The target is a CGGC domain-containing protein, or possibly one domain of it, from a Thorarchaeota archaeon. The site runs along an exposed strand carrying acidic and aliphatic side chains, beside a short helix.

Target: MVCAVEAVPYEKIKVQFKKGERISIVTCNTCTRSQEAGGAKLMEEIAGLLVNDVGVDVVEEIVLTTGCNADYYDHANPTAEVDKILCLGCWAGWTVIKNKFPNIPVVAGVRTLGVPAQSDMLKVVAPEGVEL

Starting nanobody: QVQLQESGGGLVQAGGSLRLSCAASGITSSYRTWAWYRQTPGKQRERIAIISTNGGIDYVDSVKGRFTISRDDAKNTMYLQMNSLIPEDTAVYYCNLEQKTEYYERFFWGRGTQVTVSS

Numbering is sequential along each chain, not an antibody scheme. All structures and changes in binding are computed, not measured.

The nanobody's CDR3 and following framework residue pair with the target strand through backbone hydrogen bonds: Y103 to T65, E105 to V63, F107 to E61 and W109 to V59. The target helix presents Y72, H75 and A76. Below, residues 98 to 111 are the nanobody's and their partners are the target's. Each mutant is built on the template, the best design so far.

## Positions 102 and 104

We begin with E102→Y and Y104→A. E102 makes only a backbone hydrogen bond to T65, while Y104 lies against L64, H75 and A76. Honestly, this mutant looks like a large improvement in the prediction, and it becomes the template. Y102 adds packing and a hydrogen bond with Y72, and A104 sits against I62 and L64. The new ring may help, as may a methyl that lets the strands settle together.

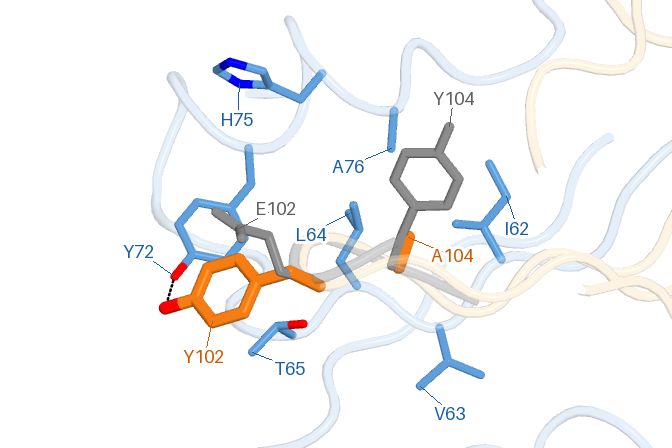
E102→Y and Y104→A near target L64 and Y72, with old side chains gray, new ones orange and target residues blue. The close-ups each come from a single predicted structure, whose polar contacts are dashed; the discussion ignores those that don't recur across predictions.

## Positions 103, 105 and 107

Next come Y103→L, E105→R and F107→L. All three positions pair with the strand, and Y103 also rests on Y72 and H75, F107 on E61. Predicted affinity falls relative to the template. The pairing survives, but L107 leaves the E61 side chain, Y102 loses Y72 and A104 loses L64, suggesting a looser fit.

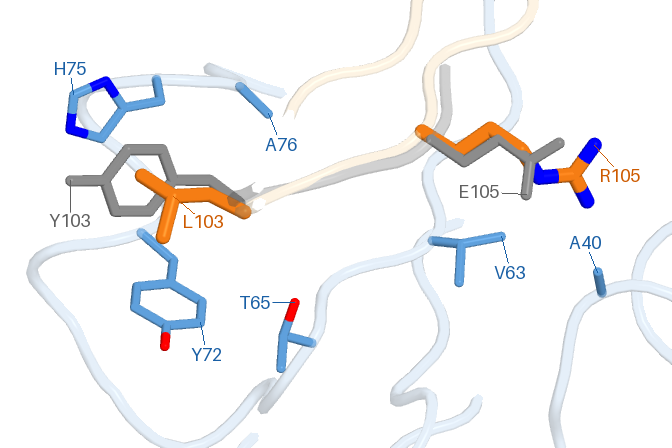
Y103→L and E105→R with target V63, Y72 and H75.

## Positions 103 and 106

Y103→H changes the ring on Y72 and H75, and R106→S replaces an arginine that salt-bridges E60, touches I62 and bonds to the N77 backbone. The modelled hold on the target is much weaker. No reliable pose emerges, so contacts cannot tell us why.

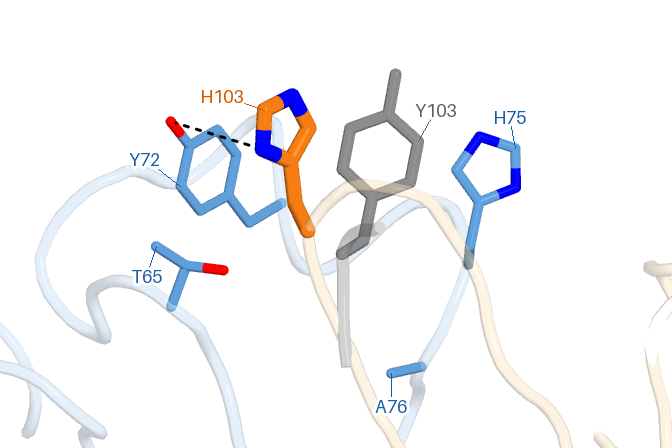
Y103→H beside target Y72 and H75.

## Positions 103, 105 and 107 again

Here we have Y103→W, E105→D and F107→S, at the residues paired with T65, V63 and E61. The mutant looks like a step backward in the model. The old contacts persist, and W103 even reaches A76, so they offer no explanation.

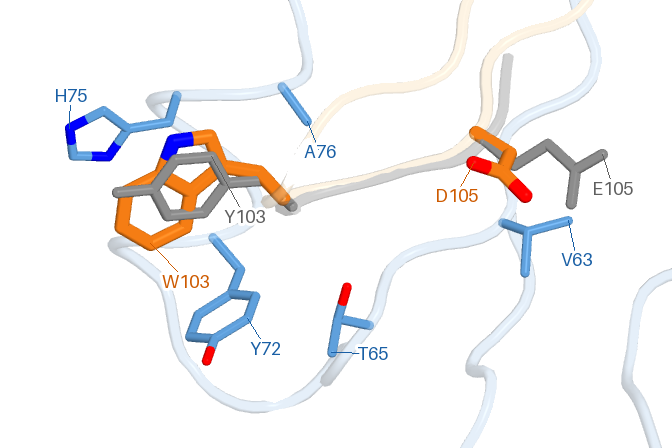
Y103→W and E105→D near target V63, H75 and A76.

## Positions 107 and 108

F107→R and F108→K replace rings lying on E61 and E60, respectively. For this variant, computed affinity falls. R107 forms salt bridges with E44 and E61, and K108 touches V59 and E60 without forming one. Exposed ion pairs may barely repay their desolvation, and R106 already engages E60.

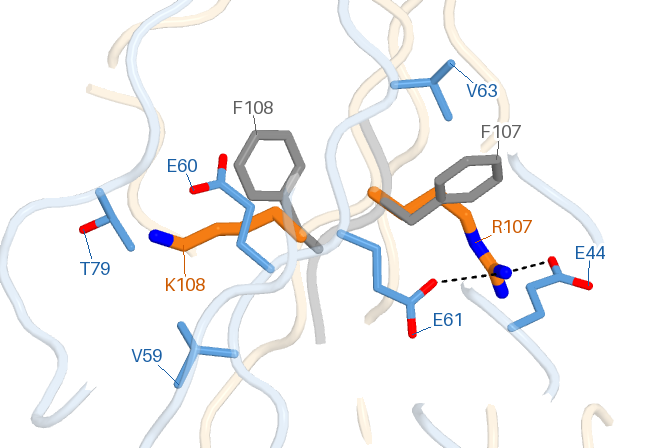
F107→R and F108→K with target E44, E60 and E61.

## Positions 103, 106 and 108

This mutant combines Y103→T, R106→K and F108→Q. The tyrosine covers Y72 and H75, and the other two both meet E60. The predicted hold is much weaker. K106 keeps the arginine's contacts and Q108 hydrogen-bonds to E60, but T103 misses H75, Y102 comes off Y72 and A104 off L64. Poorer packing at that end is a plausible cause.

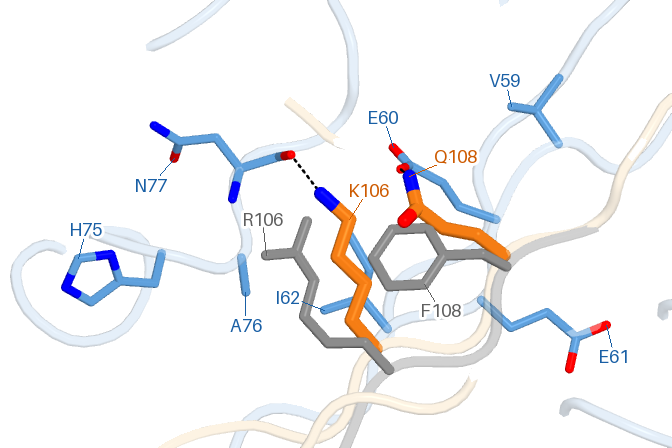
R106→K and F108→Q around target E60, I62 and N77.

## Positions 98, 106 and 108

Now take E98→L, R106→V and F108→K. E98 has no steady partner, R106 contacts E60, I62 and N77, and F108 leans on E60. Honestly, this looks like an improvement in predicted binding, and all three mutations enter the template. V106 packs against I62 and A76, while K108 takes over the E60 salt bridge. That division of labor probably suits the surface, although L98, still without a steady contact, could contribute indirectly.

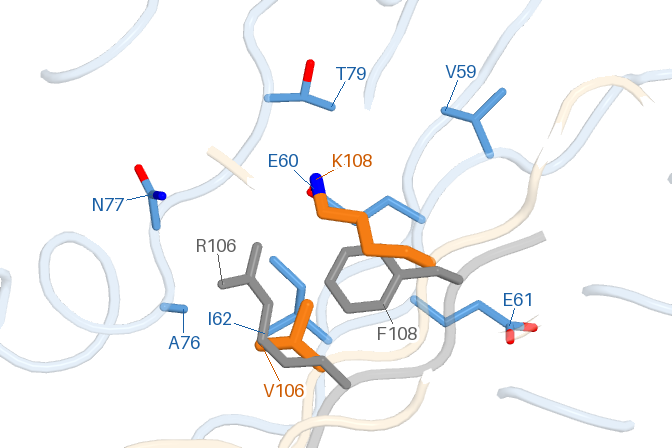
R106→V and F108→K with target E60, I62 and A76.

## Positions 103, 107 and 108

Y103→S, F107→R and K108→T alter the residues on Y72 and H75, on E61, and on E60, respectively. Predicted affinity drops below the template's. R107 keeps its place on E61, but S103 cannot reach H75 and T108 only grazes V59 and E60. The lost ring and salt bridge are the likely costs.

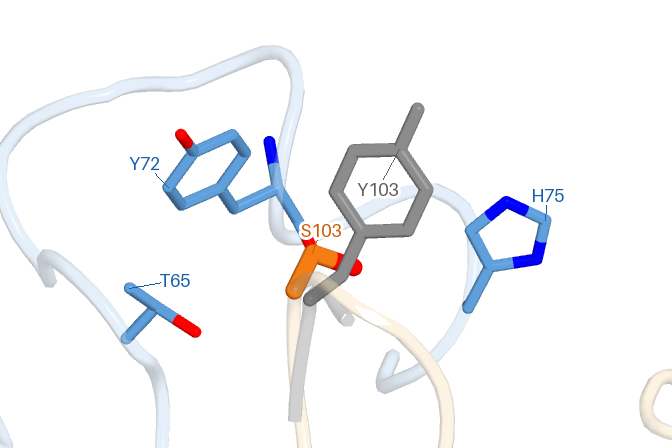
Y103→S beside target T65, Y72 and H75.

## Positions 102, 104 and 108

Y102→E, A104→Y and K108→F restore starting residues where the template touches Y72, L64 and E60. In this variant, the computed hold is far weaker. E102 loses Y72, Y104 meets H75 and A76 instead of L64, and F108 cannot form the salt bridge. Any of these could matter.

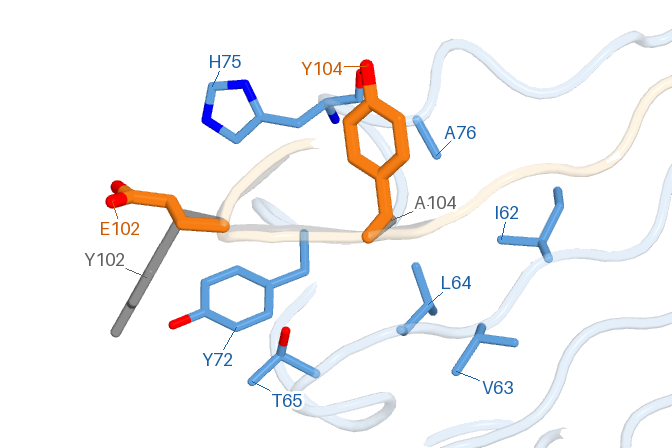
A104→Y and Y102→E near target L64, Y72 and H75.

## Positions 106 and 108

V106→R and K108→Y replace the valine on I62 and A76 and the lysine paired with E60. The prediction makes this a large step backward. R106 regains E60 and N77, while Y108 hardly meets the target. The charge seems better supplied from 108, perhaps because arginine at 106 must bring a polar group past nonpolar side chains.

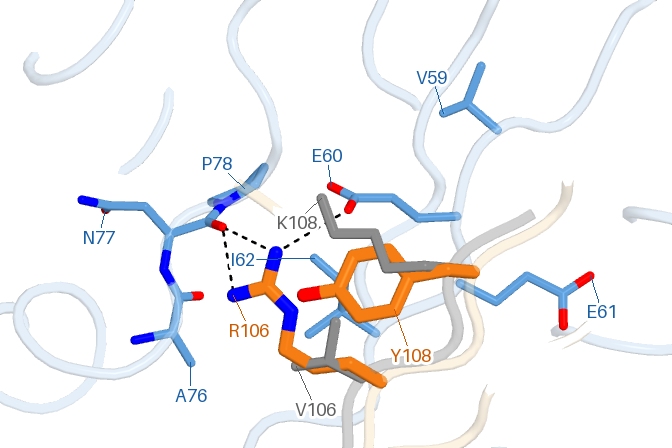
V106→R and K108→Y with target E60, I62 and N77.

## Positions 103 and 106 again

Y103→L changes the residue on Y72 and H75, and V106→H the one on I62 and A76. For this pair, modelled affinity falls. L103 keeps its partners and H106 hydrogen-bonds to E60 and the A76 backbone, but K108 loses E60 and A104 loses L64. Histidine may be competing with the lysine for the carboxylate.

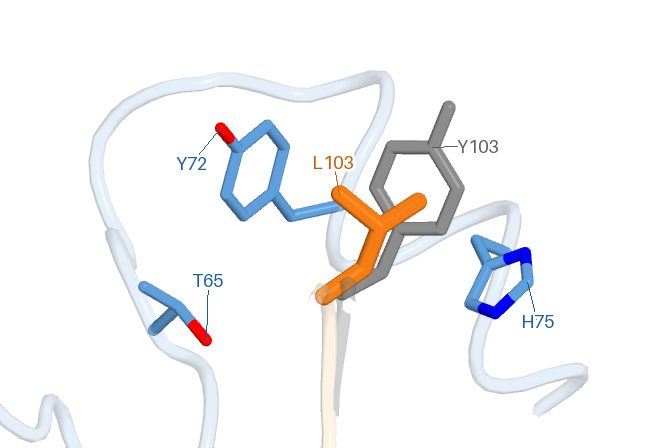
Y103→L against target Y72 and H75.

## Positions 102 and 108

Y102→E and K108→F change the tyrosine on Y72 and the lysine on E60, this time keeping A104. The hold is predicted to be weaker. The Y72 contacts and the salt bridge go, as does W109's hydrogen bond to E61. The loss is smaller than when A104→Y accompanied the same pair, which points to a separate penalty for tyrosine at 104.

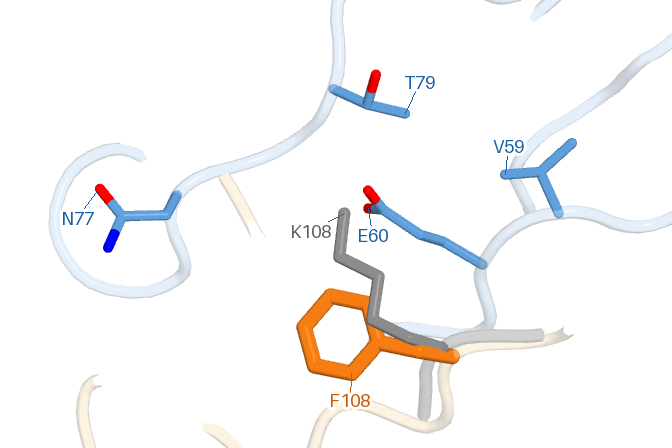
K108→F near target V59 and E60.

## Positions 104 and 108

A104→Y and K108→F replace the methyl on L64 and the charge on E60, with Y102 retained. Honestly, the modelled result looks like a major setback. There is no trustworthy pose to inspect, but the outcome fits the idea that a bulky 104 is costly.

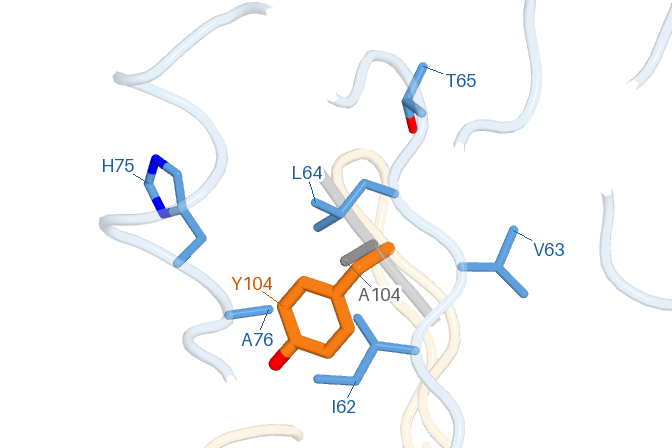
A104→Y among target I62, L64, H75 and A76.

## Positions 107 and 108 again

F107→R replaces the ring on E61, and K108→R the lysine bridging to E60. Predicted affinity rises, and this mutant becomes the template. R107 retains only the backbone bond to E61. R108 keeps the salt bridge and also bonds to the backbone of A76 and N77, as a guanidinium's several donors allow. Since R107 appeared in two unfavorable mutants, R108 is the likelier contributor, though neither is tested alone.

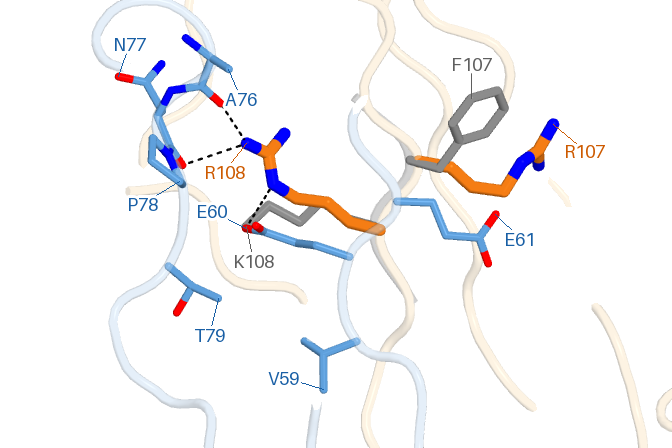
F107→R and K108→R with target E60, E61, A76 and N77.

## Positions 102 and 103

Y102→D and Y103→I exchange both tyrosines, the first on Y72 and the second on Y72 and H75. The computed hold is much weaker. I103 keeps both partners, but D102 loses Y72, and the nanobody's Q1 lets go of target T79 and A80. Aliphatic and acidic side chains probably cover this aromatic patch poorly.

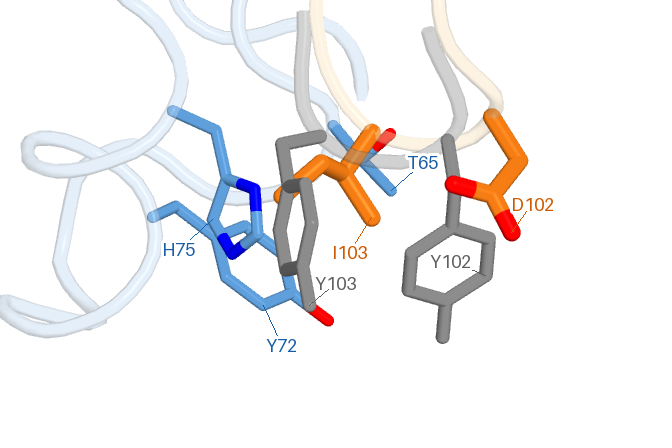
Y102→D and Y103→I beside target Y72 and H75.

## Positions 103 and 104

Y103→V and A104→I change the ring on Y72 and H75 and the methyl on L64. In the model, this looks like a large step backward. I104 touches I62, L64, H75 and A76, yet V103 misses H75 and Y102 loses Y72. Extra bulk at 104 may be pushing its neighbors off the helix, though the smaller 103 could also be responsible.

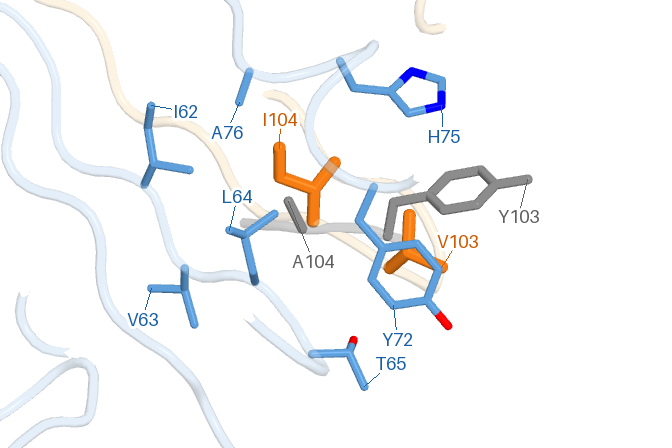
Y103→V and A104→I with target L64, Y72 and H75.

## What the target wants

The best design carries E98→L, E102→Y, Y104→A, R106→V, F107→R and F108→R, and is predicted to bind far better than the start.

Final nanobody: QVQLQESGGGLVQAGGSLRLSCAASGITSSYRTWAWYRQTPGKQRERIAIISTNGGIDYVDSVKGRFTISRDDAKNTMYLQMNSLIPEDTAVYYCNLLQKTYYAEVRRWGRGTQVTVSS

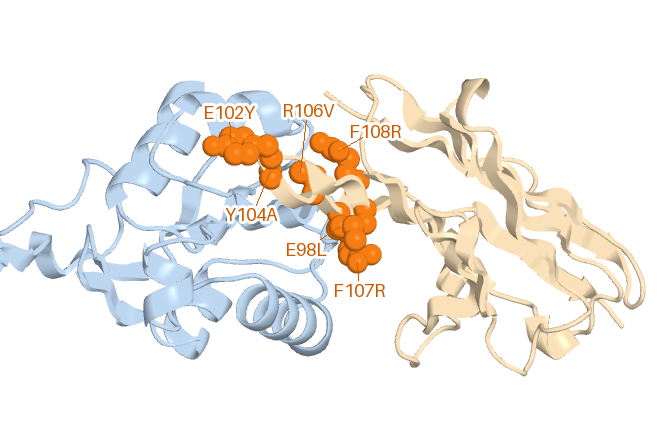
The final complex, with the target pale blue, the nanobody pale orange and changed side chains as orange spheres.

The predictions favor an extended CDR3 whose positions 103, 105, 107 and 109 pair with the target backbone from T65 to V59. Along it, they favor tyrosines at 102 and 103 on the Y72 and H75 patch, alanine at 104 against L64, and a compact hydrophobe at 106 on I62 and A76. At 108 they favor a positive charge for E60, with arginine also reaching the A76 and N77 backbone. Side-chain preferences at 98, 105 and 107 remain unresolved.

They argue against bulk at 104, large polar residues at 106 and neutral ones at 108. Every mutant replacing Y103 also fares worse in the model, though it never changes alone. Added contacts do not guarantee stronger predicted binding, and they deserve particular suspicion when a neighbor loses its own.